The target is a DUF4097 family beta strand repeat-containing protein from Halorubrum ezzemoulense, possibly a single domain of it.

Target sequence: MSSPDWAGQRLSRRNLLGACIAAGTATLAGCTSGSLEAETTVTREYDGTDISEINVQGVNGDIAIRDTQRETIQLNGTKRAASEDDLERITLQADQSDDRLSLTVDTEDSGFLPFGSSPLQMDLTLTVPEGLHLTAEGMNGDVDIETSGAESVTADTTNGDITLLASELVEDRHHKR

Starting minibinder: NRVIVIFLDLKNFEKFRIIASPEDFYDEYVKAYRDEDEPLYYAKIESLDDENRLRVELWRIRR

This is the structural model for those sequences.
């Protein structure tokens, strides 16, 4: 660990370290490391008592859903981008209509700087009540769903793997490839 | 774009696993859980033609 005077300039002492942290809303400012992507976390909770269906749509990032005995729907998201300004181009939209909750990641591509565009990523982890119809549609990322009580699960992604874990016995039947 | 479906039999502490690869073609691959002669779940895996990817559906049929 030599200490060559590397040009790792920083503007502040330890006090800037306190920016954008905290449980559930902690953020990591990438300004201290020019190569490190900026990151922030979001936490949302939704009332699940009148929800029978949850639809999750991602763009770049993984989707994980687990159910358990509960009455609320909890979401933990992690946004990652090249800069703190770019993090604001990643939004989570929530729409409740009838008994369906739709959670959609929206990336506001500027369109002005298209080539080699900075990645905009958001990973989602949901904990939901049992008994729901779950749909997860990824695009660039994996979908991982663990259920012991979902009524149905539908999953696909364009670039990534899908893992479904269901806690019930399944009798083998004929199949064709 | 691999699909892995894992079913856990909590009564017998057993695990059953399906692994599907996008290089293989799945016209329709179905597995059903039965309690005695009644299905409780099924999983359907099929290839999507125009995207060279797999779709998975899992349904609870009877509680």

All structures and outcomes here come from computation, and none has been measured.

The first trial changes binder isoleucine 6 to phenylalanine and alanine 32 to glutamate, and predicted binding is far weaker. In the parent, the best design so far, Ile6 pairs its backbone with target Leu164 and Ala166 and rests against Leu165, while Ala32 makes no lasting contact. The variant cannot be placed reliably, so the cause is unclear.

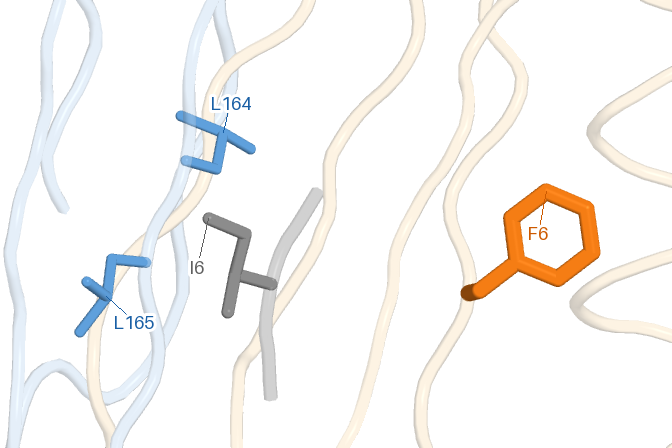
Isoleucine 6 to phenylalanine, overlaid on the parent's pose near target Leu164 and Leu165, with the old side chain gray, the new one orange and target residues blue. Here and below, any dashes link polar atoms that lie close in one sampled model; the description keeps to bonds found in a majority of the models.

Trial 2 combines isoleucine 4 to histidine, leucine 40 to alanine and leucine 54 to serine. Computed binding drops steeply, with no dependable binding mode. Binder Ile4 shares backbone hydrogen bonds with target Ile162 and Leu164. The leucines have little or no target contact, so shrinking them may instead disturb the binder's fold.

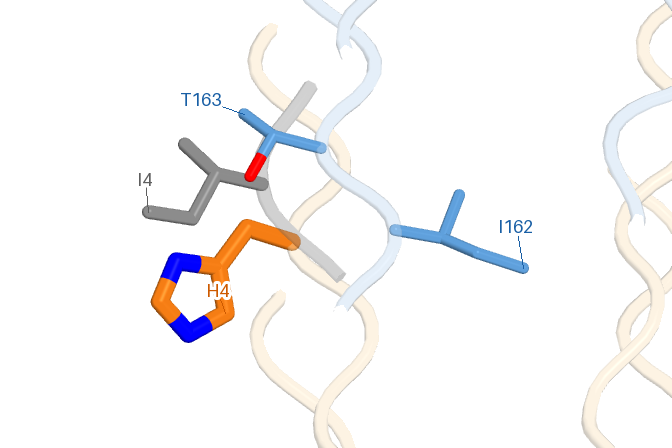
Isoleucine 4 to histidine, near target Ile162 and Thr163.

Phenylalanine 7 to tryptophan and leucine 10 to tyrosine come next, and the calculation strongly disfavors the pair. The parent's Phe7 lies against target Ala166, and its Leu10 against Ser167. Larger side chains may crowd these spots, but the variant's position is too uncertain to tell.

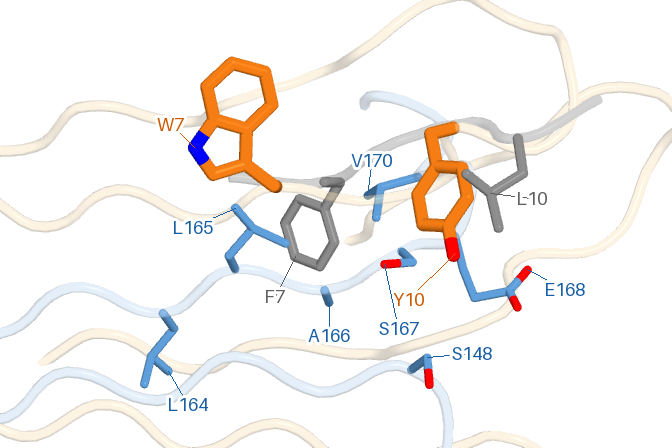
Leucine 10 to tyrosine and phenylalanine 7 to tryptophan, overlaid on the parent's pose along target Leu164 to Glu168.

With leucine 8 to lysine and phenylalanine 16 to glutamate, trial 4 is predicted to bind much more tightly and becomes the parent. The binder shifts, and its Lys8 keeps the backbone bonds to target Ala166 and Glu168 and the packing on Leu165, though not on Ser167. Position 16 stays off the interface. Lysine's long stem can stand in for leucine while its charge may suit this acidic region, but the contacts do not explain so large a gain.

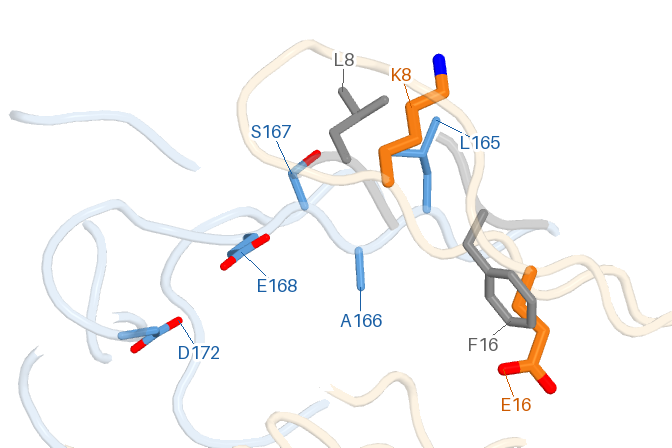
Leucine 8 to lysine and phenylalanine 16 to glutamate, with target Leu165 to Glu168 and Asp172.

Trial 5 makes asparagine 1 to glycine, aspartate 9 to isoleucine and tryptophan 59 to histidine. Predicted binding is much weaker. In the parent, Asn1 hydrogen-bonds to the backbone of target Thr157, Asp9 grazes Glu168 and Trp59 leans on Ser152. The variant has no trustworthy placement to compare.

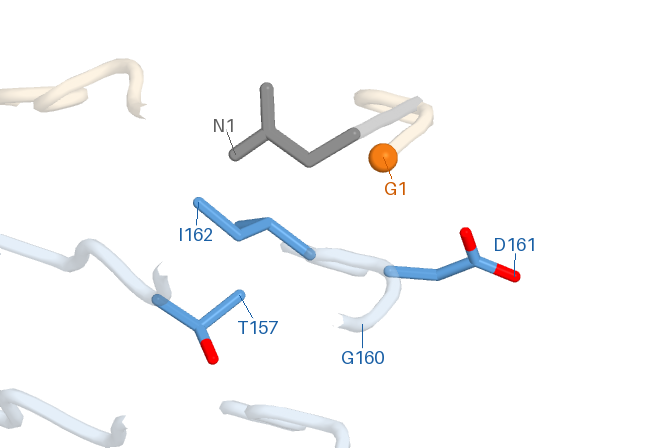
Asparagine 1 to glycine, near target Thr157, Gly160 and Asp161.

Aspartate 9 to isoleucine returns alongside leucine 54 to serine, and computed binding falls sharply. Binder Asp9 only brushes target Glu168, as Leu54 does Asp156 and Ile162, yet the variant finds no reliable arrangement. These residues may matter more for the binder's own shape.

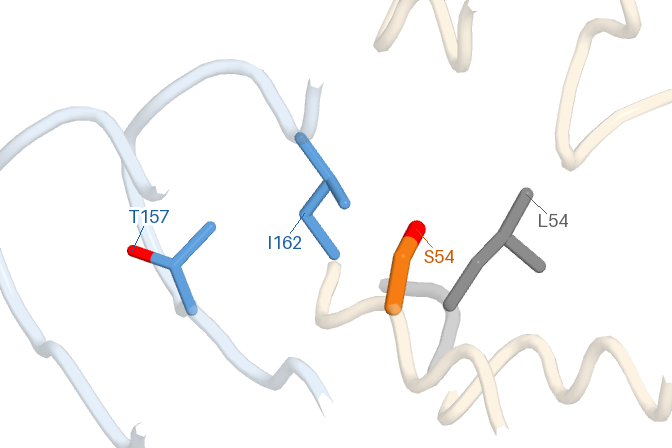
Leucine 54 to serine, near target Thr157 and Ile162.

Trial 7 brings asparagine 1 to glycine, valine 5 to leucine and tyrosine 41 to phenylalanine. Computed binding goes up, and this is the new parent. Binder Leu5 packs against target Leu164, which valine hardly reached. Phe41 trades a hydrogen bond to the target Ser167 backbone for packing there and stays on Ala166, while Gly1 gives up the bond to Thr157. As the binder shifts, its Ile4 meets target Thr163 and its Arg60 bonds to the Ser167 backbone. Better nonpolar packing is a plausible cause, though no mutation is isolated.

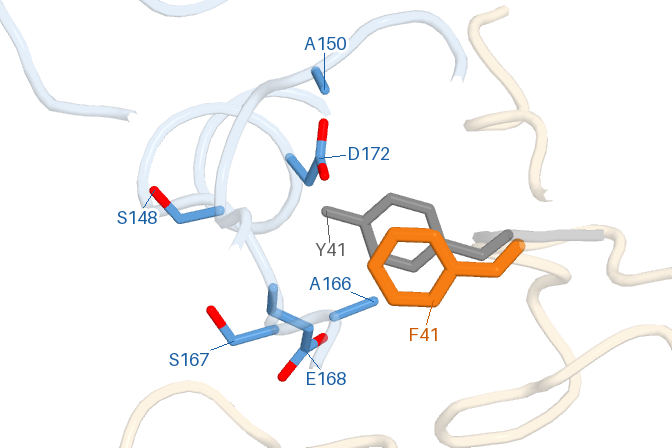
Tyrosine 41 to phenylalanine, near target Ala166, Ser167 and Glu168.

Isoleucine 6 to tyrosine with arginine 62 to tyrosine is predicted to bind far more weakly. Binder Tyr6 preserves the isoleucine's contacts, but Tyr62 loses the salt bridge to target Glu151. The binder moves, costing Lys8 its backbone bond to target Glu168 and Leu10 its hold on target Val170 and Arg173. Either the lost charge or the bulk at position 6 could be responsible.

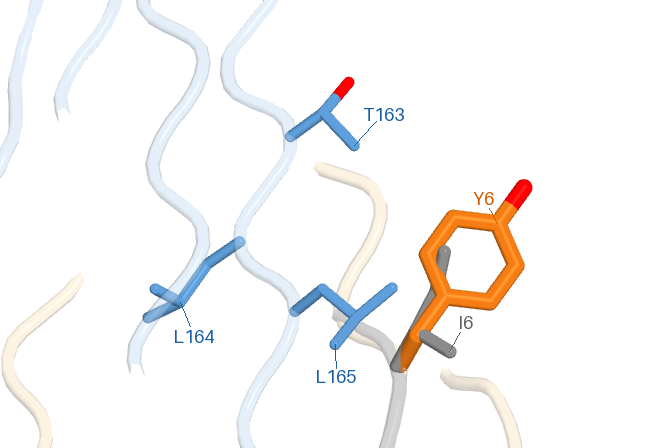
Isoleucine 6 to tyrosine, near target Thr163, Leu164 and Leu165.

In trial 9, leucine 10 to glutamine and tryptophan 59 to asparagine leave predicted binding about level, and the parent stays. Binder Gln10 still touches target Glu168 and Val170 but releases Leu169 and Arg173, and Asn59 only skims Glu151 and Ser152. Neither position appears to require a large hydrophobic side chain.

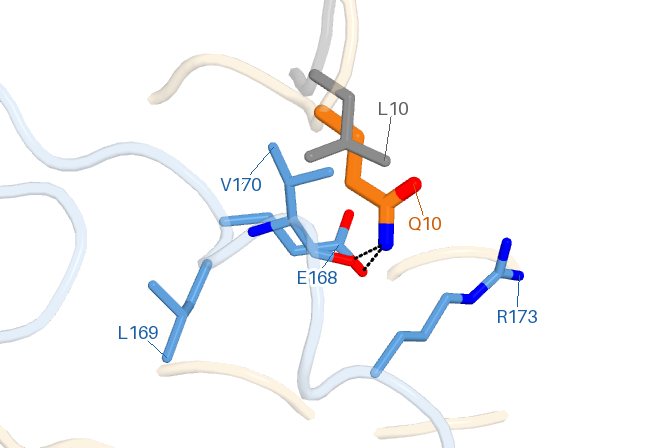
Leucine 10 to glutamine, with target Glu168, Leu169, Val170 and Arg173.

Trial 10 pairs isoleucine 4 to arginine with leucine 10 to glycine, and computed binding goes far down. Binder Arg4 keeps the isoleucine's contacts, whereas Gly10 abandons the target patch from Glu168 to Arg173. Binder Val3 and Val56 lose packing on target Ile162 and Leu164. Binder Arg60 loses its salt bridge to Asp172, and a new one from Arg34 to target Glu168 seemingly cannot compensate.

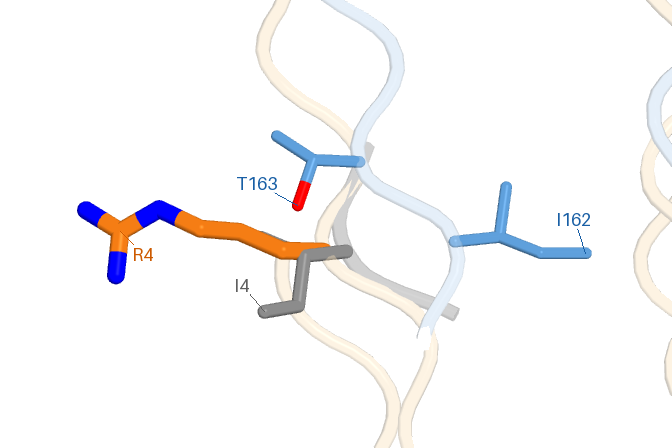
Isoleucine 4 to arginine, near target Ile162 and Thr163.

Changing phenylalanine 7 to histidine and aspartate 35 to glutamate is heavily disfavored by the calculation, and no credible complex forms. Binder Asp35 has no persistent target contact, while Phe7 covers target Ala166. A polar ring may be a poor partner for that methyl group.

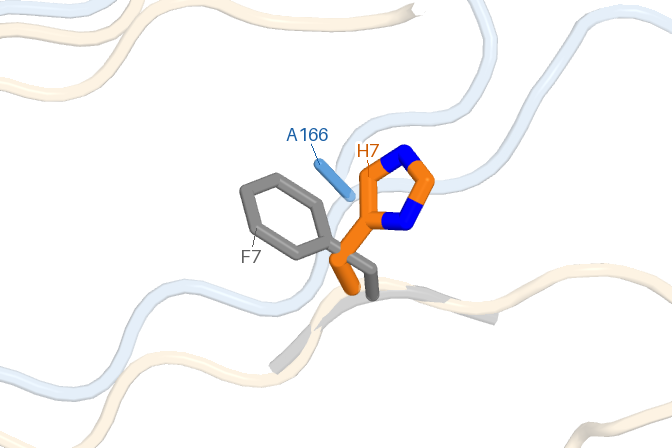
Phenylalanine 7 to histidine, beside target Ala166.

Predicted binding is weaker in trial 12, with aspartate 9 to asparagine and arginine 62 to glutamine. Binder Asn9 remains peripheral, and neutral Gln62 cannot keep the salt bridge to target Glu151. The binder shifts and its Leu10 leaves target Glu168, Val170 and Arg173. Together with trial 8, this suggests the charge at position 62 helps.

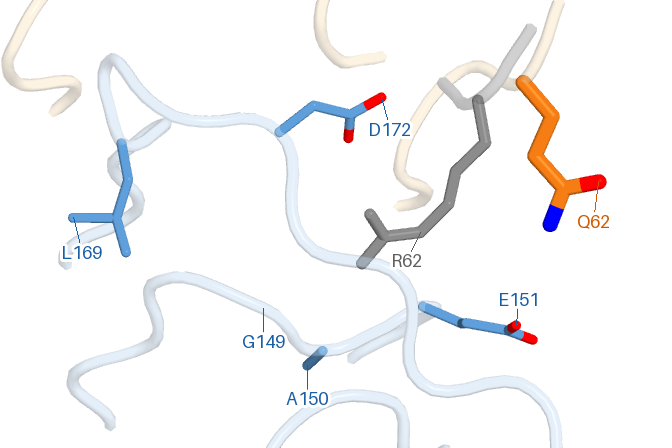
Arginine 62 to glutamine, near target Glu151, Leu169 and Asp172.

Trial 13 carries isoleucine 4 to histidine, arginine 34 to leucine and tryptophan 59 to histidine, and is predicted to bind much more weakly. Both histidines retain their predecessors' contacts, and position 34 is clear of the target before and after. In the shifted complex, binder Val3 loses target Ile162, and Leu10 loses Glu168 and Arg173. Position 4 recurs in large losses, perhaps because isoleucine stabilizes a beta strand better than histidine or arginine.

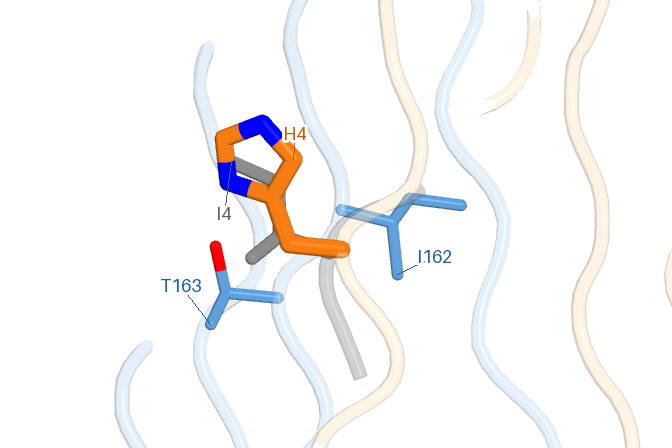
Isoleucine 4 to histidine, with target Ile162 and Thr163.

When isoleucine 6 to tyrosine is joined by phenylalanine 7 to tryptophan, computed binding plunges and the binder's position becomes uncertain. Both residues sit mid-strand, where the parent runs along target Leu164 to Ala166. Added bulk here plausibly interferes with the pairing.

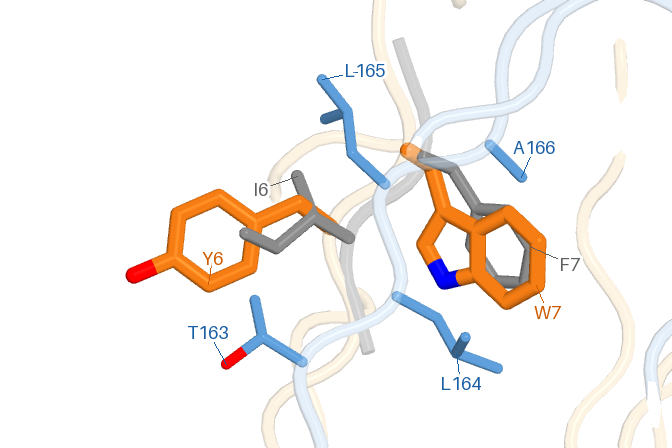
Isoleucine 6 to tyrosine and phenylalanine 7 to tryptophan, along target Thr163 to Ala166.

Trial 15 makes arginine 2 to tryptophan, leucine 54 to threonine and arginine 60 to alanine. The calculation strongly disfavors it. Binder Trp2 keeps its backbone bonds but loses the salt bridge to target Asp161. Ala60 still holds target Glu151 but forfeits the salt bridge to Asp172 and hydrogen bonds to the backbones of Ser148, Ala150 and Ser167. These losses probably outweigh the new backbone bond from binder Thr54 to target Thr157.

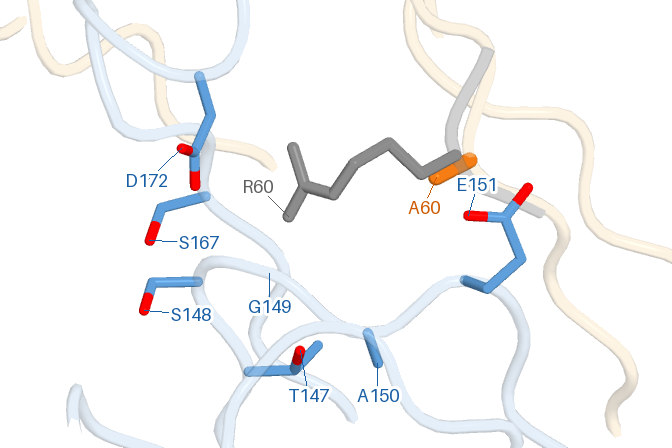
Arginine 60 to alanine, with target Ser148, Ala150, Glu151, Ser167 and Asp172.

With leucine 10 to aspartate and tryptophan 59 to histidine, predicted binding is stronger, and both mutations are kept. Binder Asp10 stays on target Val170 and forms a salt bridge with Arg173, despite the nearby negative charge of Glu168. His59 rests on target Ser152 as tryptophan did, and binder Tyr33 gains a hydrogen bond to Glu168. The salt bridge is the likelier contributor, although the mutations are not separated.

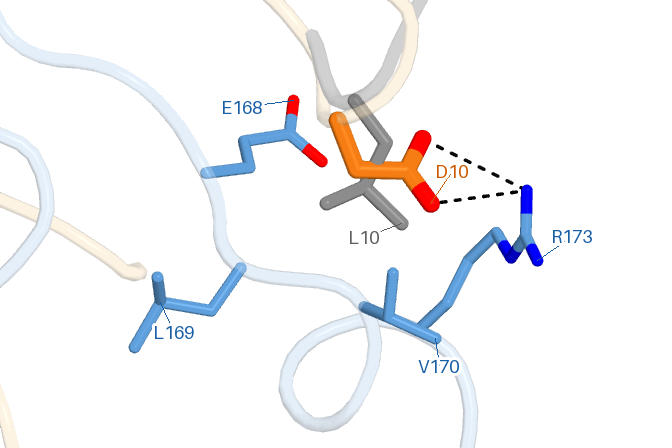
Leucine 10 to aspartate, with target Glu168, Leu169, Val170 and Arg173.

This variant is the best overall, with a confidently modelled interface and far stronger predicted binding than the start. It carries the mutations of trials 4, 7 and 16.

Final minibinder: GRVILIFKDDKNFEKERIIASPEDFYDEYVKAYRDEDEPLFYAKIESLDDENRLRVELHRIRR

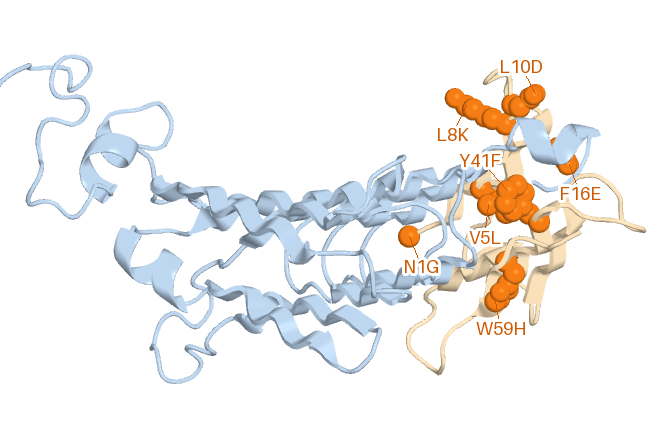
The final complex, with the target pale blue, the binder pale orange and side chains that differ from the start as orange spheres.

The predictions favor a binder that pairs its backbone with two target strands: binder positions 2 to 8 along target Asp161 to Glu168, and positions 56 to 60 along target Ala155 to Glu151. Nonpolar side chains suit the center, with binder Val3, Leu5, Val56 and Leu58 covering target Ile162 and Leu164, Ile4 and Ile6 on Thr163 and Leu165, and Phe7 and Phe41 on Ala166.

Around that center they favor complementary charge: binder Arg2, Arg34, Arg55 and Arg60 facing target Asp161, Glu168, Asp156 and Asp172 respectively, and binder Asp10 facing target Arg173. Lysine suits binder position 8, and position 59 accepts smaller polar residues. Arg62 looks worth keeping, although its salt bridge is not seen in the final model.

The calculation disfavors variants with aromatics at binder position 6, polar replacements for Ile4 or Leu54, tryptophan or histidine at 7, isoleucine at 9, glycine or tyrosine at 10, or loss of Arg2, Arg60 or Arg62. Each of these came with other mutations, so the individual penalties remain inferences.